# Binding a Helical Surface of a Phosphopantetheine-Binding Protein

A surface that mixes exposed hydrocarbon with hydroxyls, carboxylates and backbone amides poses a chemical problem: a binder must displace water from the nonpolar groups without leaving the polar ones unpaired. The target here, a phosphopantetheine-binding protein from Actinomycetes, presents such a surface across its helices and adjoining loops. All structures and changes in binding described here come from computation, not experiment.

Target sequence: MDTDQLLTELGDGSRESATETDTAGLDALRDRVAALLGEPAESIDYDDNLVDLGLDSIRLMSLVESTVAAGTTVSFAELSETPTVRSWHAVLQH

Starting sequence of the 89-residue minibinder: SSREEEKKKLRKEAEEMINIELKYLQERYGMPEGMRNSVKKGLRERAEEIIEEEDDPKEAYLKIIKSIMSTIKMVAAILKAKKEAEEKQ

This is the structural model for those sequences.
Amino acid sequence: MDTDQLLTELGDGSRESATETDTAGLDALRDRVAALLGEPAESIDYDDNLVDLGLDSIRLMSLVESTVAAGTTVSFAELSETPTVRSWHAVLQH
Amino acid sequence: SSREEEKKKLRKEAEEMINIELKYLQERYGMPEGMRNSVKKGLRERAEEIIEEEDDPKEAYLKIIKSIMSTIKMVAAILKAKKEAEEKQ
């Protein structure tokens, strides 16, 4: 029995697919941001400055609070420095 | 030990959040310098109380965020009302 080969792509948890197909993750985050802003998701580009689209600092603090409460380590300063879907997606994966 | 390093990181992050929020209020509404100094001092003091009381750094960070949000919302409401009253003169 070659148990190691049975894994097939179950990926034993340590093989996270890195990156180039991250469009699903980017789109999921964009959907959350769109809901937060009350805008259609398709109106938000991954590189749009979210503050220019109307994200205020209270909503950003609330997003950080809920994200940290859910178990993801992130800081307000990191998200506020480059407030874009693409940057946030990269930050939130660490 | 590492507890003191955790507290130092929390103080730094609290300071950054406080400064960003006060800058936002100043830019949007205008904020008398005395009020800004008083609010900043109060936010720092409350953050320090939380850091010393809460051993879990995640819980301390969450409490600090909530404390800052609560105060900033209250101050923003006061400043917004003051600005609207001045515009109606």

The binder meets the target with helices 1 and 3. Each design is made from, and compared with, the best so far, called the baseline. Its mutations carry forward only if it replaces that baseline.

## The two contact helices

The first design carries I65V, shortening a helix 3 isoleucine that rests against the target's E65. It is inferior by the score. The model cannot place this binder reliably, so its contacts, and the reason for the loss, remain uncertain.

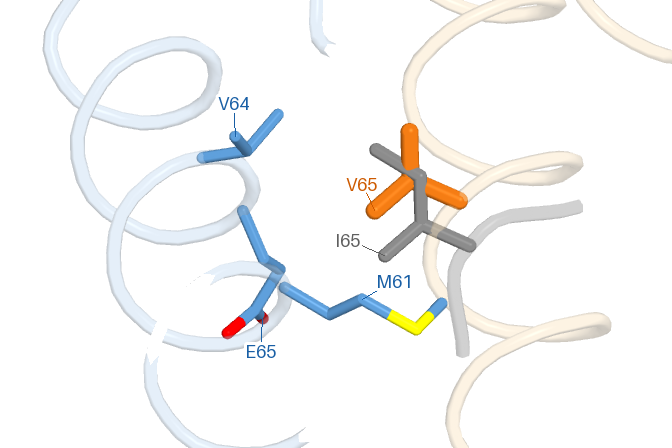
I65V, with the old side chain in gray, the new in orange, and target residues M61, V64 and E65 in blue. These views use one predicted model apiece and draw its polar contacts as dashes; the text counts only contacts that most of the models share.

On helix 1, I20F replaces an isoleucine that touches the target's F76. The design comes out ahead in the prediction and becomes the baseline. The ring reaches target residues S57, L60 and S80 as well as F76, and probably fills space that isoleucine leaves open. Elsewhere, the binder's E13 gains a hydrogen bond to the backbone of target F76, and the binder's Y24 meets target S57.

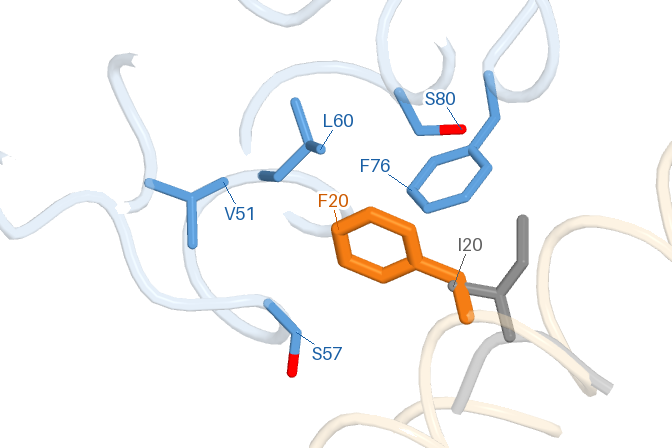
I20F among target residues V51, S57, L60, F76 and S80.

One turn away, E16A trims a glutamate lying against the target's A77. This design is superior by the score, and the mutation is kept. Alanine touches the same residue, so the contacts do not explain the gain. Its preference for helices may help, as may the removal of a charge beside a methyl group.

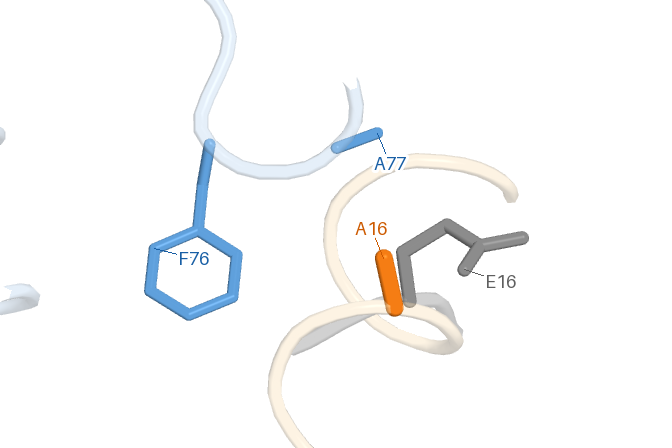
E16A beside target residues F76 and A77.

## Around the target's M61 and at the rim

M69R puts a charge on helix 3, where methionine contacts the target's M61, S62 and E65. The prediction places it behind the baseline. Arginine touches target I58 and M61 and forms a salt bridge with E65, while the binder's I65 also reaches M61. The ion pair may not repay the cost of drawing a strongly hydrated group onto a largely nonpolar patch.

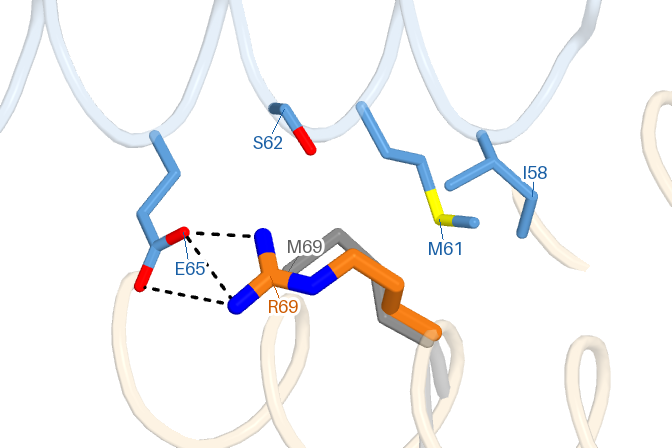
M69R with target residues I58, M61, S62 and E65.

K12R exchanges a helix 1 lysine that has no persistent contact with the target. The score is essentially unchanged, and lysine stays. Arginine finds no lasting partner either, consistent with a position outside the interface proper.

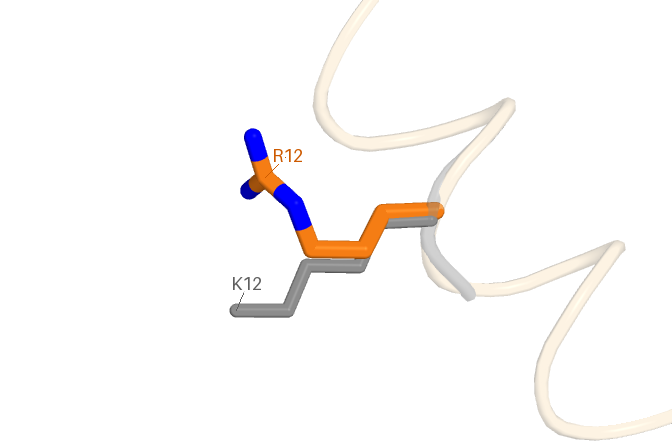
K12R, with no target residue near enough to be drawn.

L62F and I68L come together on helix 3, where the leucine lies against target E65, V68 and A69 and the isoleucine against target M61. The design comes out far behind in the prediction. F62 keeps the same partners, but L68 only grazes M61, and the binder's M17, K58 and K66 lose hold of target M61, V68 and E65, respectively. Added bulk or altered branching may unseat the helices, though neither mutation can be blamed alone.

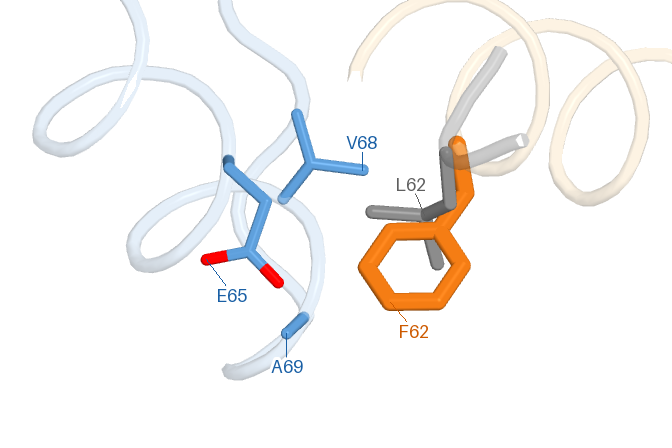
L62F facing target residues E65, V68 and A69.

Another design pairs E21S with K66R. The helix 1 glutamate hydrogen-bonds to target S57 and leans on S57 and M61, while the helix 3 lysine touches target E65. By the score this design is far superior, and both mutations enter the baseline. Serine preserves the bond to S57, and arginine makes a salt bridge with E65, which lysine makes in the starting design but not in the preceding baseline. The binder's I65 and I72 now reach target M61, and its M69 reaches target I58. A small, neutral serine may let helix 3 settle closer while arginine secures it, but their contributions cannot be separated.

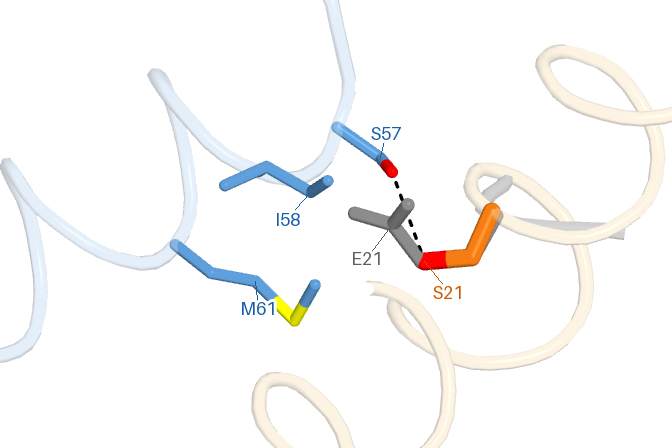
E21S near target residues S57, I58 and M61.

M69H alters the binder methionine that now spans target I58, M61 and S62. It comes out level in the prediction and is not adopted. Histidine still covers I58 and M61 and hydrogen-bonds to S62, and the binder's Y24 gains contact with target I58. Being compact and mostly neutral, histidine may suit this patch better than arginine does.

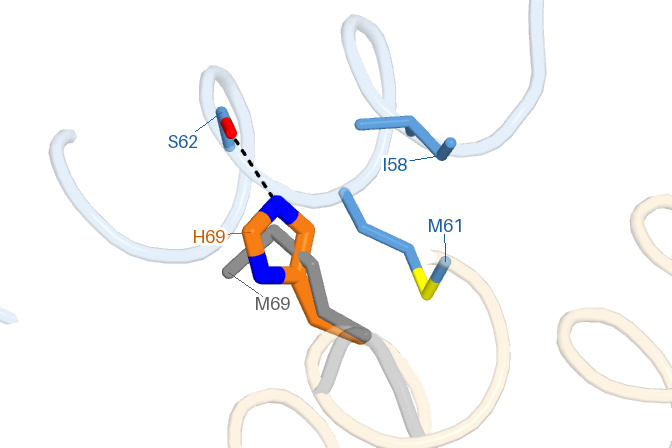
M69H against target residues I58, M61 and S62.

I65V recurs on the present baseline, where the isoleucine touches both M61 and E65 of the target. This time the score is about even, and isoleucine is retained. Valine holds both contacts. The contrast with the first design suggests that the remodelled interface can better spare a little hydrocarbon.

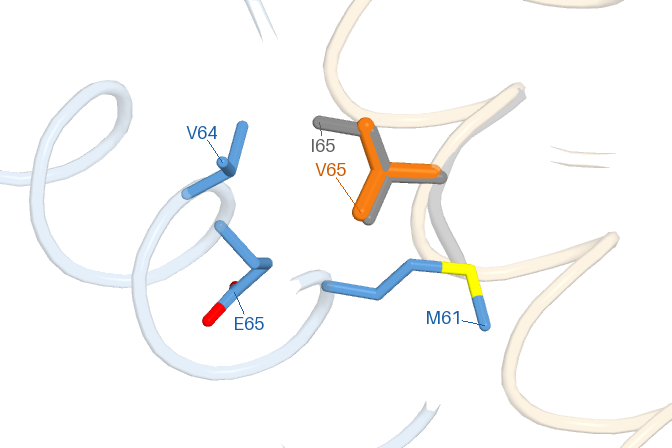
I65V beside target residues M61, V64 and E65.

## The target's S75–A77 and S57–M61 segments

E13H and K58P change both contact helices. The glutamate lies against target S75 and hydrogen-bonds to it and to the backbone of F76 and A77, while the lysine rests on target V68. The pair is inferior by the score. Histidine touches S75 without those bonds, and proline makes no lasting contact. Either loss could be responsible, as could proline's tendency to disturb a helix.

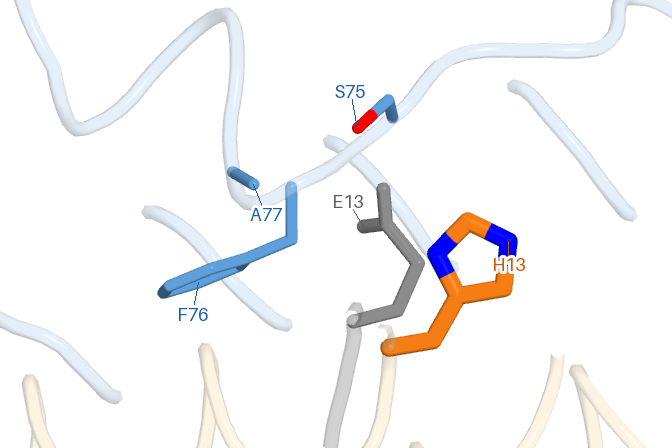
E13H at target residues S75, F76 and A77.

F20Y and S21T enlarge neighbouring binder residues: the phenylalanine set among target V51, S57, L60, F76 and S80, and the serine bonded to S57. In the prediction, the design falls behind. Tyrosine loses V51, threonine touches S57 without a hydrogen bond, and the binder's M69 and I72 part from target I58 and M61, respectively. The added hydroxyl, the added methyl or both may crowd a close fit.

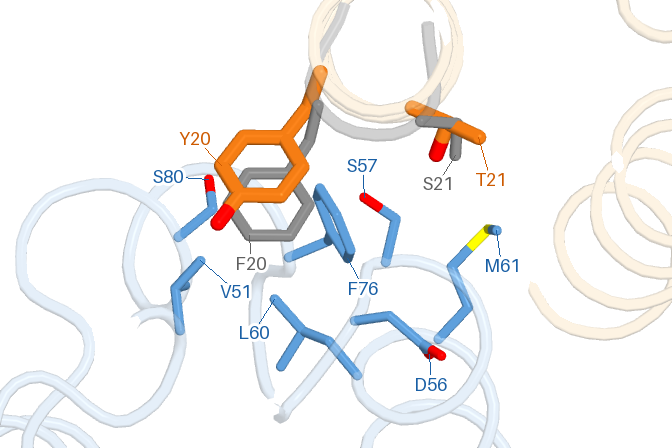
F20Y and S21T with target residues including V51, S57, L60 and F76.

E13Y, made alone, replaces the glutamate bonded to the target's S75–A77 segment. The result is inferior by the score. Tyrosine keeps only a simple contact with S75, and the binder's A16, F20 and Y61 lose target A77, V51 and V64, respectively. Backbone NH groups at the start of a helix, as at target F76 and A77, lack partners within it, and a large ring probably cannot present an acceptor to them as glutamate does.

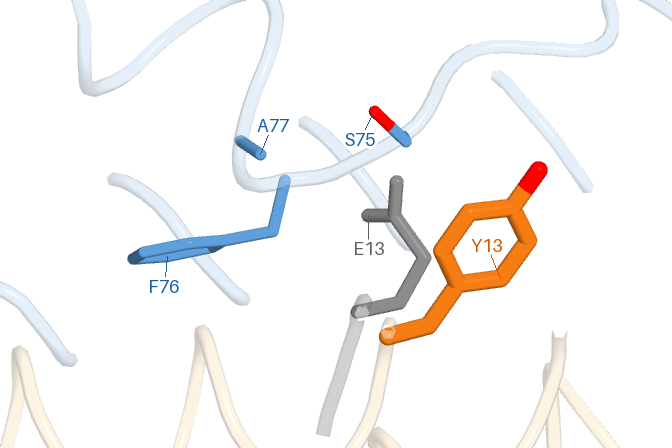
E13Y beside target residues S75, F76 and A77.

On helix 3, I72P replaces an isoleucine covering target I58 and M61. This design comes out behind in the prediction. Proline has no sustained contact with the target, and the binder's M69 also loses I58. The likely cost is lost hydrophobic burial, perhaps compounded by distortion of the helix.

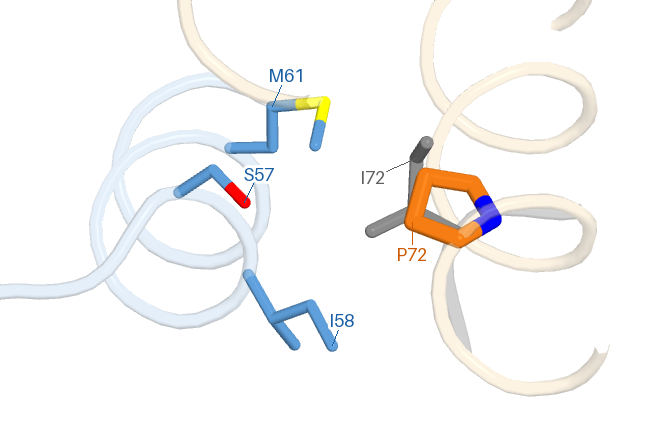
I72P opposite target residues S57, I58 and M61.

E13N and I68V shorten both the glutamate at the target's S75–A77 segment and an isoleucine on target M61. The score scarcely distinguishes this design from the baseline, which stands. Asparagine reproduces glutamate's hydrogen bonds, valine still meets M61, and the binder's K12 now touches target A77. Binder position 13 therefore appears to need a well-placed acceptor more than a negative charge.

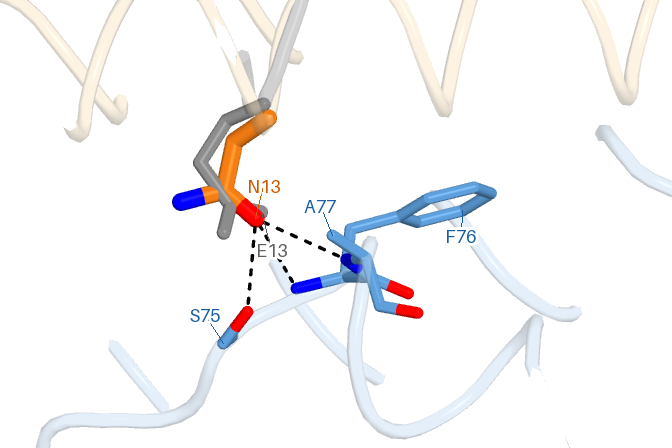
E13N with target residues S75, F76 and A77.

E13S shortens the same hydrogen-bonding glutamate further, alongside A16I, which enlarges the alanine against target A77. The prediction puts this design behind. Serine loses regular contact with the target, while isoleucine touches both F76 and A77. The binder's F20 and I72 also lose target V51 and M61, respectively, and its Y61 no longer bonds to the backbone of target V74. Serine may be too short or isoleucine too bulky; neither is tested alone.

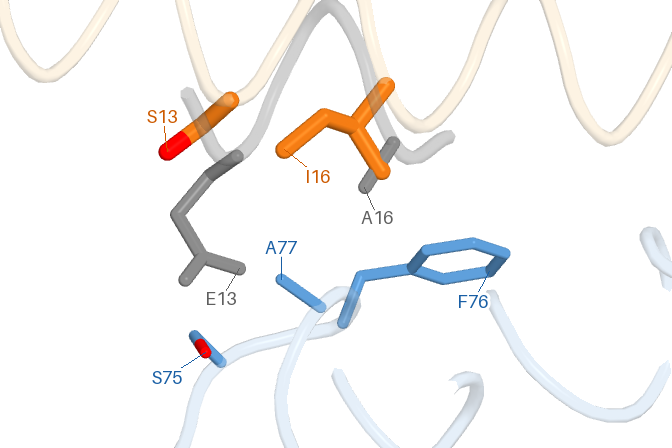
E13S and A16I near target residues S75, F76 and A77.

## The binder's flanking tyrosines

Y24L replaces a helix 1 ring that lies over target D56 and S57. The design is on a par with the baseline by the score and is not carried forward. Leucine keeps D56 and trades S57 for target V51, which suggests that an aliphatic side chain can serve comparably at this edge.

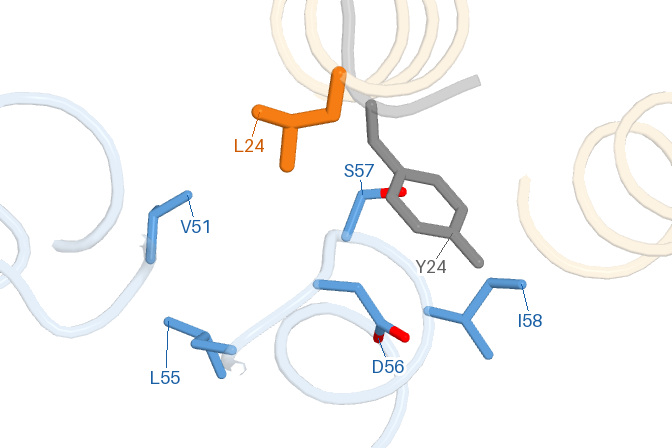
Y24L among target residues V51, L55, D56, S57 and I58.

Y61I removes a helix 3 tyrosine that contacts target V64 and V68 and hydrogen-bonds to the backbone of V74 and F76. It comes out neither clearly ahead nor behind in the prediction, so tyrosine remains. Isoleucine merely brushes V68, while the binder's I65 picks up target V64. That may compensate in part, but the contacts do not explain why losing the hydrogen bonds costs so little.

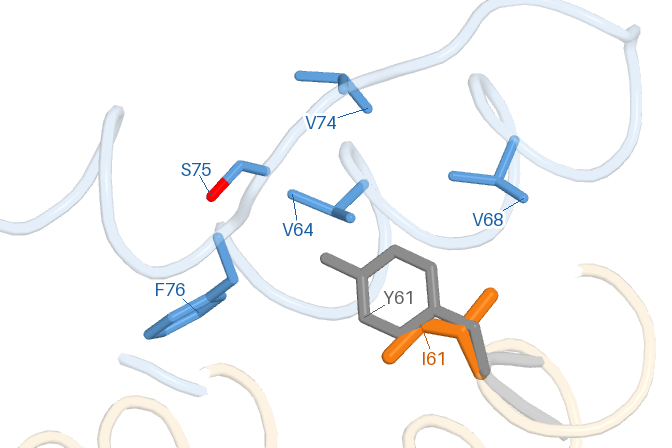
Y61I with target residues V64, V68, V74, S75 and F76.

## The interface as a whole

The best design overall carries E16A, I20F, E21S and K66R. It is far superior to the starting design by the score, and its interface is predicted with confidence.

Final sequence: SSREEEKKKLRKEAEAMINFSLKYLQERYGMPEGMRNSVKKGLRERAEEIIEEEDDPKEAYLKIIRSIMSTIKMVAAILKAKKEAEEKQ

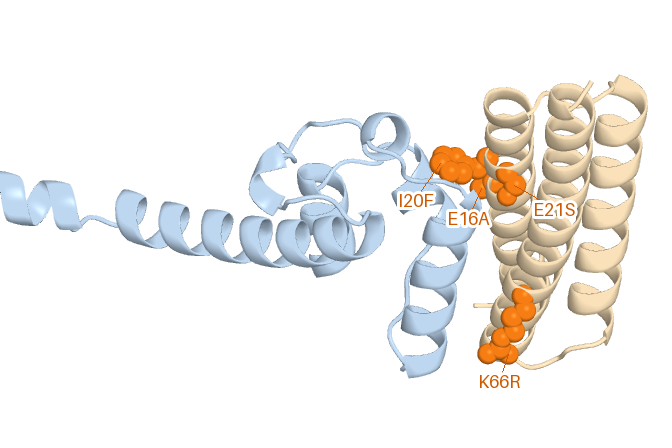
The final complex, with the target in pale blue, the binder in pale orange, and the side chains that differ from the start as orange spheres.

On binder helix 1, the predictions favor phenylalanine at position 20, spanning target V51, L60 and F76, and a small alanine at 16, against A77. Position 13 does best with an acceptor that reaches the target's S75–A77 segment, such as glutamate or asparagine. Serine at 21, bonded to target S57, is favored together with arginine at 66, paired with target E65.

On helix 3, they favor uncharged, mostly aliphatic side chains at positions 65, 68, 69 and 72, around the target's I58 and M61, with leucine retained at 62 against target V68 and A69. Binder positions 12, 24 and 61 tolerate the substitutions tried.

The predictions disfavor side chains that give up the hydrogen bonds at 13, arginine at 69, proline at 72, joint enlargement of F20 and S21 and, most strongly, L62F combined with I68L.